# Shaping a minibinder for a DUF5791 family protein

The surface that the binder covered was mostly helical, with a stretch of hydrophobic side chains bordered by charged ones. It belonged to a DUF5791 family protein from Halobacteriales, and the sequence used may be just one domain of that protein.

Target sequence: MIHTIVDDPGSMTPTALQQRYETELREIVEEVGAETVTERTDLDQKQTEAILSESSTLADELSLMDAAAVFALRDGAPDAETVEAEARDVLLLGMTSAVLDVDTLEGEVDGQIEARAIQQKIEGRSPMTLGEFVLLQQTIEERML

The starting minibinder had 63 residues arranged in three helices.

Starting sequence: MSRRRRRDIREARREAERFRRRQYRNFPYYAARYGGLTEEEIEEILDKREEIAFNFFLRRFER

This is the structural model for those sequences.
């Protein structure tokens, strides 16, 4: 589901890609209403407000799971756990298509996320922020052929 | 090869196989997705991807 929002993430800058996801989150919250978000997800009012205002620190503070929970509010979306798992699978699929391992990927992101952390985050054994997801997706997908 | 190493290999293989099955569900196996490729070429791509995924999952057991 997250992987259907942007056609060609690898062709965008990381900043533009992040903005695209943040705009989609804002539009969902605007459509369903902030009260619905706090009632139907684990997000609190502060997080919901940060989405609506597109806070400059949103991507660093919002987890991929919380973003997935908001995406799951869309009509026809799978549940939040499925949306998050599919997002992680997009990263692994991209790695397999670009023929990347986590050590190479650590180097490609200039050490911003260590290889062990990349491994654990893609496996779902450690949390990932929206910003980390965007960085990894963009970096991987610009290297896909 | 040690008993522990064999167990790690089996577990990593199972994870890669589960990943391959999820790819089929989310990225339909045939036709429009791999237009212009034979069934054999599609299987080679999927086999290669599964091997990379296998190495990814096997890394879980490294230091």
């Amino acid at each position: 589901m997250i992987h259907t929002i942007v056609d060609d993430p690898g062709s965008m800058t990381p900043t533009a890609l992040q903005q695209r996801y943040e705009t989609e989150l804002r539009e969902i919250v605007e459509e369903v209403g902030a009260e619905t978000v706090t009632e139907r997800t684990d997000l609190d009012q502060k997080q919901t407000e940060a989405i609506l205002s597109e806070s400059s620190t949103l991507a660093d503070e919002l987890s991929l799971m919380d973003a997935a929970a908001v995406f799951a509010l869309r009509d026809g979306a799978p549940d939040a756990e499925t949306v998050e798992a599919e997002a992680r699978d997009v990263l692994l699929l991209g790695m397999t298509s670009a023929v990347l391992d986590v050590d190479t990927l650590e180097g490609e992101v200039d050490g911003q996320i260590e290889a062990r952390a990349i491994q654990q985050k893609i496996e779902g054994r450690s949390p990932m922020t929206l910003g980390e997801f965007v960085l990894l997706q963009q970096t991987i997908e610009e290297r896909m052929l | 090869m040690s008993r522990r190493r064999r167990r790690d290999i089996r577990e990593a293989r199972r994870e890669a196989e589960r990943f391959r099955r999820r790819q089929y569900r989310n990225f339909p196996y045939y036709a429009a997705r791999y237009g212009g490729l034979t069934e054999e070429e599609i299987e080679e791509i999927l086999d290669k991807r599964e091997e990379i995924a296998f190495n990814f999952f096997l890394r879980r057991f490294e230091r």

Every structure here was modelled, and every verdict on binding was a prediction from the modelled interface, with nothing measured.

At the start, the binder's first helix laid F19 against target D89, L92 and L93, while R22 formed a salt bridge with D89. On the binder's third helix, F56 sat among target L92, M95, V102, Q119, I122 and E123. Nearby, binder R59 and R60 paired with target D103 and E123, respectively.

A script chose the substitutions, all in the binder. Each variant was built on, and compared with, the best design up to that point, which we will call the working design.

## 1. Y29V, R33F and I52F

The first variant combined Y29V, R33F and I52F, and was predicted to improve binding. On the third helix, I52 had rested against target T96 and V99, and the larger phenylalanine also reached M95 and L100. On the second helix, V29 picked up target H3, while F33 made no lasting contact. Fuller hydrophobic coverage at 52 plausibly helped, although the substitutions were not separated. All three entered the working design.

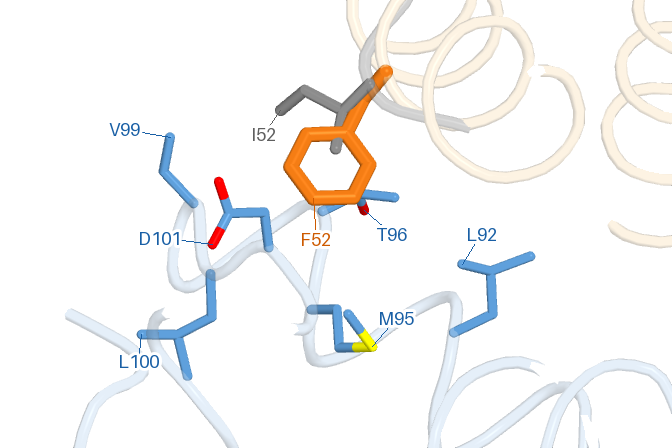
I52F beside target M95, T96, V99 and L100, with the old side chain in gray, the new one in orange and target residues in blue. In every panel, a dashed line is a polar contact in that particular model; the discussion ignores those that don't recur across predictions.

## 2. Y30G, F57L, R60F and R63Y

Together, Y30G, F57L, R60F and R63Y were predicted to weaken binding severely. The complex could no longer be modelled reliably, so we have only the old contacts to go on. Binder F57 had touched target L92 and E123, while R60 and R63 had paired with E123 and D103. Removing two positive charges from this acidic edge may have been costly.

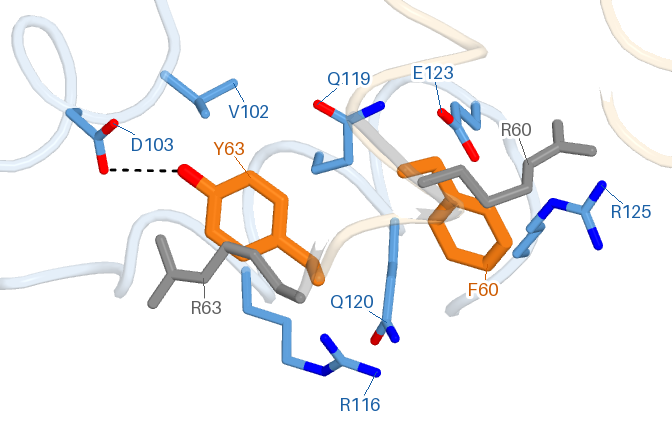
R60F and R63Y near target D103, R116, E123 and R125.

## 3. F56A and R60N

F56A with R60N was predicted to impair binding drastically, again leaving the binder's placement uncertain. Alanine could hardly fill the space that F56 had occupied between target L92, M95, V102 and I122. Asparagine, short and neutral, could not reproduce the salt bridge to target E123.

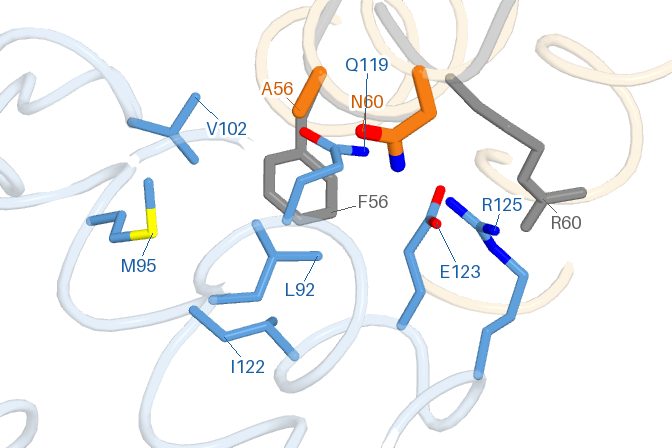
F56A and R60N, laid onto the earlier design's pose, with target L92, M95, V102, I122 and E123.

## 4. R22K, F27A and R60K

Next came R22K, F27A and R60K, which were predicted to weaken binding. Binder K22 kept the salt bridge to target D89 but lost arginine's packing there. K60 still lay against target E123 and R125, yet no longer formed a salt bridge. Position 27 made no regular contact either way. Charge alone was apparently not enough, perhaps because arginine's broad, flat tip meets a carboxylate more readily.

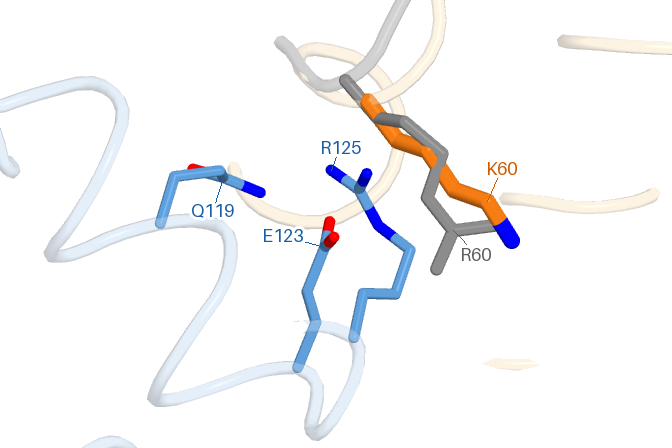
R60K beside target Q119, E123 and R125.

## 5. F27Q and R59L

The pair F27Q and R59L was predicted to impair binding heavily, and no trustworthy arrangement emerged. Binder R59 had lain along target V102 and Q119 while pairing with D103. Leucine could offer hydrophobic contact but no charge. F27 had been off the interface, though it might have supported the binder's own fold.

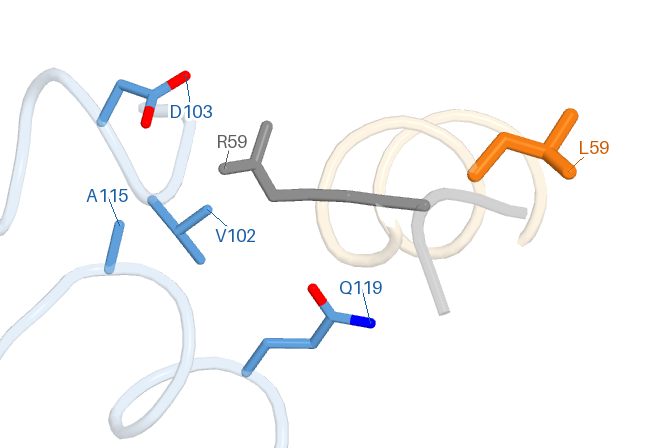
R59L near target V102, D103 and Q119.

## 6. R49I and R60Q

With R49I and R60Q, the substitutions were predicted to weaken binding sharply. Binder I49 stayed against target L93 but gave up arginine's hydrogen bond to S97. Q60 hydrogen-bonded to target R125, relieving a pairing of like charges, but lost the salt bridge to E123. The whole binder also shifted, so the cause may not have been local.

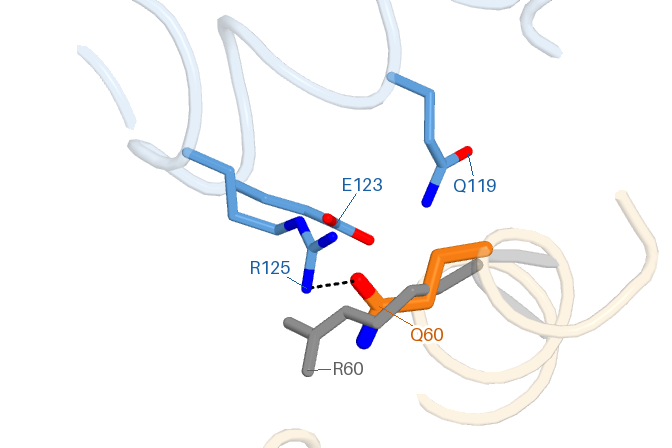
R60Q beside target Q119, E123 and R125.

## 7. Q23L, F27L and E40K

Q23L, F27L and E40K were predicted to impair binding. Leucine at binder position 23 settled against target L93, which glutamine had only grazed, and binder R49 gained a hydrogen bond to target T96. Positions 27 and 40 stayed clear of the target. These contacts did not explain the setback.

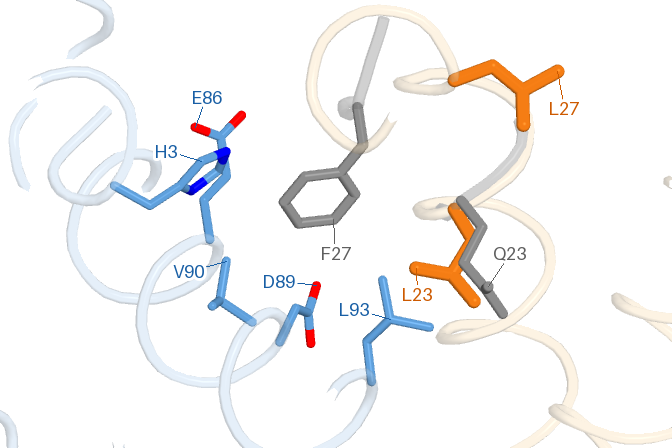
Q23L and F27L near target H3, D89, V90 and L93.

## 8. F27L, A31G and F52Y

Combining F27L, A31G and F52Y was predicted to weaken binding. The new tyrosine hydrogen-bonded to the backbone of target L100 and kept M95 and T96, but lost phenylalanine's packing against V99 and L100. That may have been a poor trade on a hydrophobic patch. Neither other position engaged the target, although glycine could have loosened the second helix.

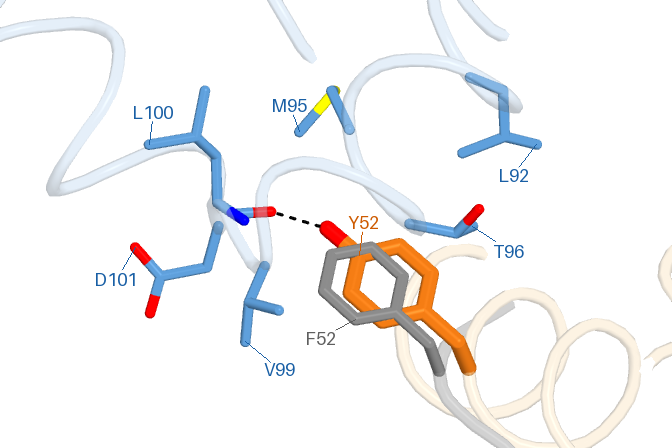
F52Y beside target M95, T96, V99 and L100.

## 9. F19M, V29N and R60E

A variant carrying F19M, V29N and R60E was predicted to impair binding greatly. Binder M19 lost target L92, and N29 lost H3. E60 put a negative charge beside target E123, presumably turning attraction into repulsion. Binder R59 also slipped off target V102, and small gains elsewhere evidently did not compensate.

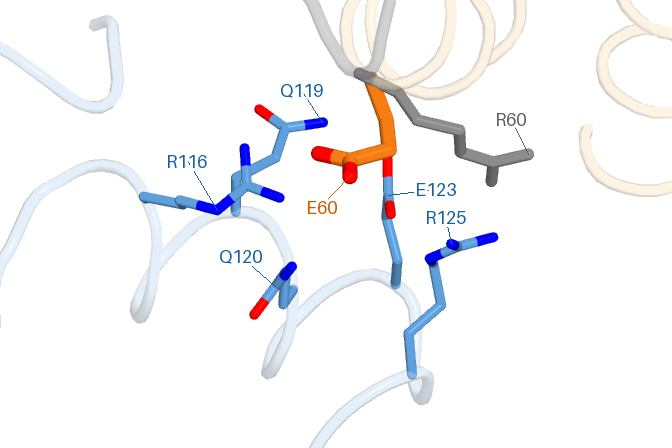
R60E among target Q119, E123 and R125.

## 10. F19E, F27M, V29P and F52M

F19E, F27M, V29P and F52M were predicted to weaken binding by a wide margin, with no dependable model of the complex. There were several suspects. Glutamate replaced a ring that had lain against target L92, L93 and the acidic D89. Proline could have distorted the second helix, and flexible methionine replaced the ring at 52.

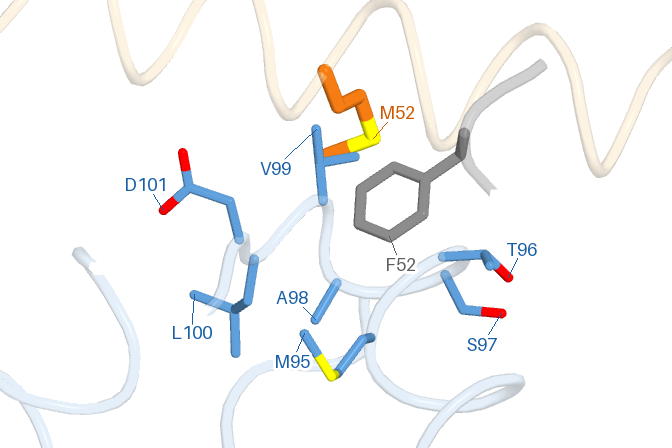
F52M, laid onto the earlier design's pose, near target M95, T96, V99 and L100.

## 11. A32R and R49A

A32R with R49A was predicted to strengthen binding. Alanine at binder position 32 had not engaged the target, whereas arginine reached a salt bridge with E141 and hydrogen-bonded to the backbone of V6 and D7. This likely gave the second helix an anchor. Binder A49 exchanged target L93 and S97 for T96, and F52 gained target L92. Both substitutions were kept.

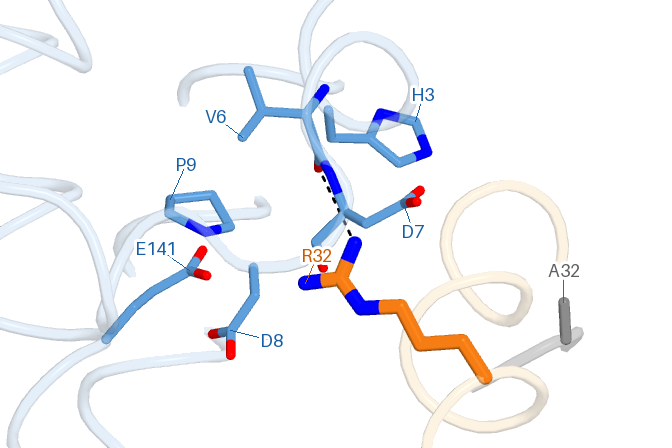
A32R, with the old binder laid onto the new pose, near target H3, V6, D7 and E141.

## 12. D47S, K48F and E51R

On the third helix, D47S, K48F and E51R were predicted to improve binding. Of these, only F48 made a new contact, resting against target T96 where lysine had found none. Elsewhere, binder R32 gained a hydrogen bond to the backbone of target H3, and F52 regained V99. Broader hydrophobic coverage may have contributed, and the working design took all three.

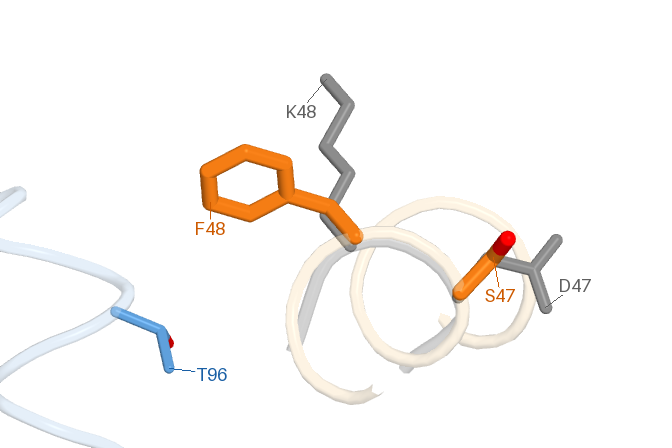
K48F and D47S with target T96.

## 13. R32L and F48M

R32L and F48M were predicted to impair binding. Binder L32 still touched target H3 but could supply neither the backbone hydrogen bond nor the salt bridge to E141. M48 lost contact with target T96. The result fitted a useful role for R32, though the two losses could not be weighed separately.

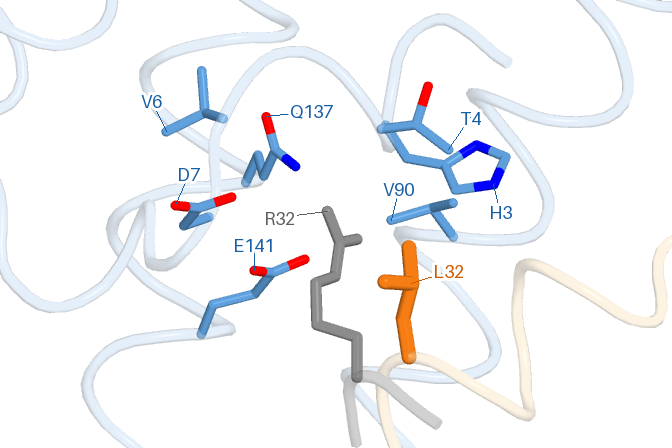
R32L near target H3, V6, D7 and E141.

## 14. R18E, P28G, Y34F and I45K

The set R18E, P28G, Y34F and I45K was predicted to strengthen binding. Binder Y34 had hydrogen-bonded to target S97, and without the hydroxyl, F34 lay against L93 instead. G28 brushed target H3 and T4, while positions 18 and 45 remained apart from the target. Binder V29 lost target V90 and L93, and F48 lost T96, so the contacts gave no clear explanation. All four substitutions were carried forward.

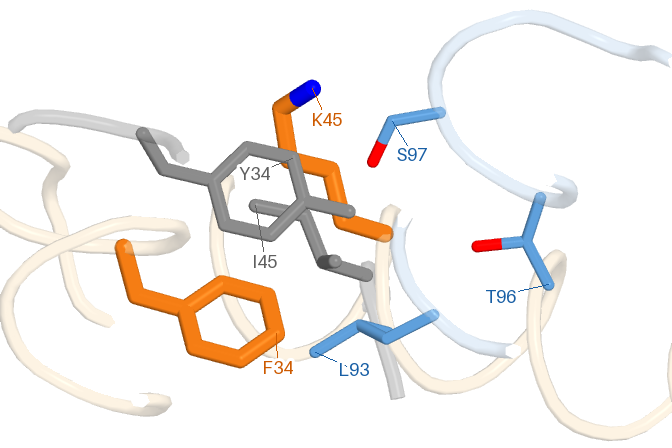
Y34F and I45K near target L93, T96 and S97.

## 15. F33L and F56Y

F33L and F56Y were predicted to weaken binding markedly. By now binder F33 lay across target L93, G94 and M144, and the smaller leucine lost G94. Y56 added a hydrogen bond to the backbone of target Q119 but lost its packing against E123. Binder R32 also left target P9, while F48 recovered T96. Such modest changes only partly accounted for the drop, though the largely hydrophobic site at 56 may have accommodated a hydroxyl poorly.

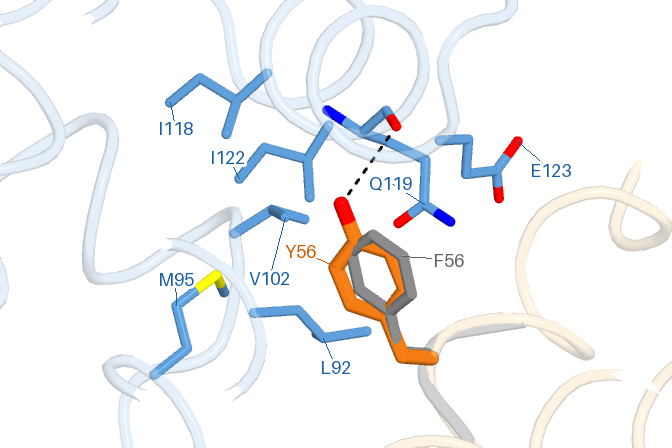
F56Y among target L92, M95, V102, Q119, I122 and E123.

## 16. F19W and F56W

Two larger rings, F19W and F56W, were predicted to impair binding substantially. Binder W19 hydrogen-bonded to target D89 and W56 to E123, but W56 lost V102. Packing also disappeared between binder F52 and target V99, F57 and L92, and R60 and E123. The extra bulk probably kept neighbouring side chains from seating closely.

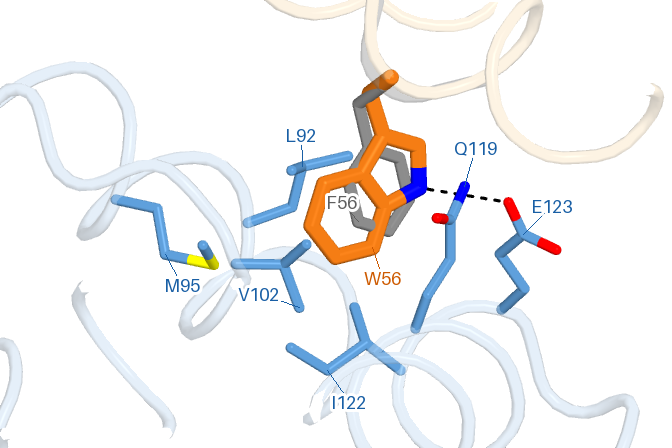
F56W among target L92, M95, V102, Q119, I122 and E123.

## 17. R3E and R25G

R3E and R25G, both on the first helix, were predicted to improve binding. Neither arginine had held a lasting contact. Binder E3 made none either, G25 only skimmed target E86, and V29 moved from target H3 to L93. The contacts left the reason open, although glycine might have eased the turn into the second helix. Both joined the working design.

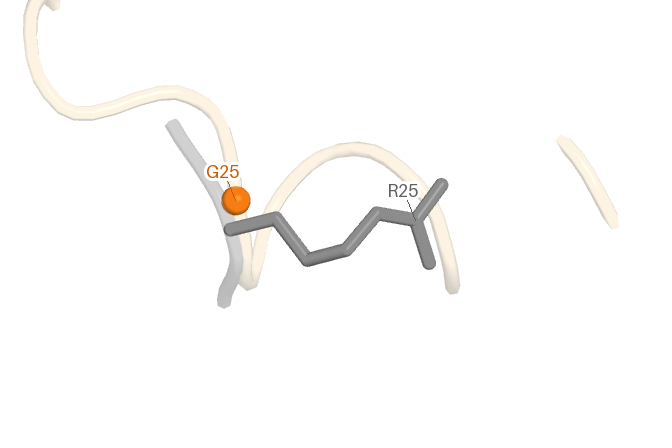
R25G, with no target residue close enough to be drawn.

## 18. R22Y, N26Q, R32T and F57R

Taken together, R22Y, N26Q, R32T and F57R were predicted to weaken binding considerably. Binder Y22 traded the salt bridge with target D89 for contacts with E86. Q26 lost asparagine's hydrogen bonds to target H3 and the E86 backbone, and T32 lost H3 and E141. R57 merely skirted target L92 and E123, and F56 lost M95. The damage seemed spread across the interface.

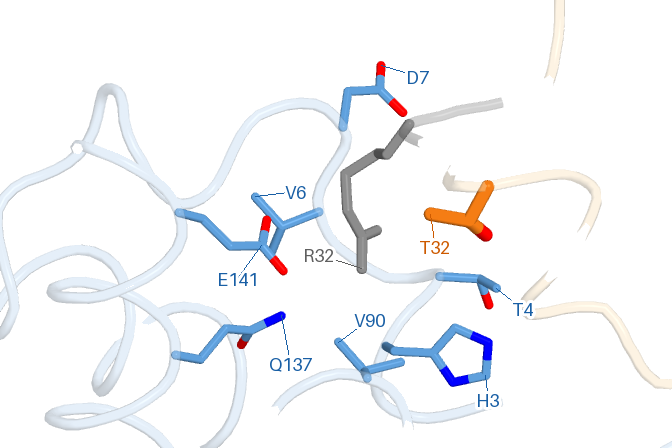
R32T near target H3, V6, D7 and E141.

## 19. E11K, R22A and F52I

E11K, R22A and F52I were predicted to impair binding severely, and the binder could not be placed with confidence. Alanine removed the partner for target D89. Isoleucine replaced a ring that by then spanned target L92, M95, T96, V99 and L100. Lysine put a positive charge where binder E11 had lightly touched target R125. Any of these could have contributed.

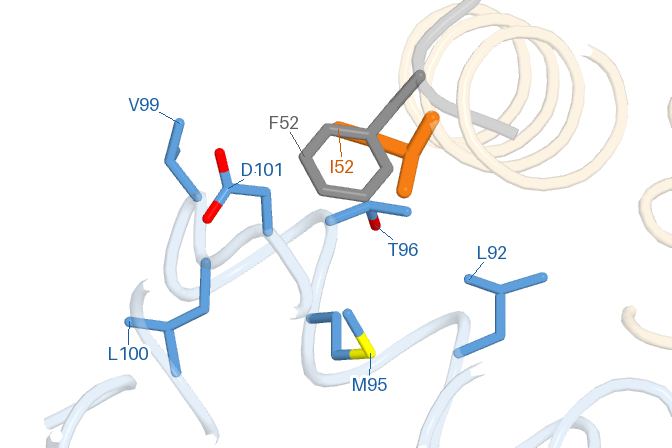
F52I, laid onto the earlier design's pose, near target L92, M95, T96, V99 and L100.

## What this target wants from a binder

The best design was variant 17, which held the substitutions from variants 1, 11, 12, 14 and 17. It was predicted to bind far more strongly than the starting design, through a confidently modelled interface.

Final sequence: MSERRRRDIREARREAEEFRRRQYGNFGVYARFFGGLTEEEIEEKLSFAERFAFNFFLRRFER

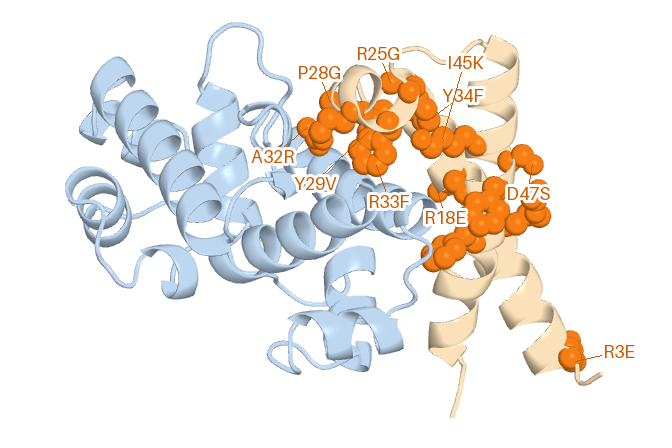
The whole final complex, with the target in pale blue, the binder in pale orange and side chains that differ from the start as orange spheres.

Substitutions always came in groups, so preferences at single positions remained inferences. In the centre, the predictions favored phenylalanine. Binder F56 filled the site between target L92, M95, V102 and I122, and F52 covered the stretch from L92 to L100. Binder F19, F33, F34 and F57 extended that coverage around target L92 and L93, while F48 and a small A49 met T96.

At the rim, the predictions favored arginines facing the target's acids: binder R22 with D89, R32 with E141, R59 with D103 and R60 with E123. Binder N26 added hydrogen bonds to target H3 and the E86 backbone, and binder E15 paired with target R125.

The predictions argued against shrinking or enlarging the central rings, adding hydroxyls at 52 or 56, and replacing the paired arginines, even with lysine. Every variant that altered binder F27 also fared worse, although that residue showed no steady hold on the target. Above all, the predictions favored closely fitted phenylalanines ringed by salt bridges, and new hydrogen bonds did not rescue variants that disturbed that central fit.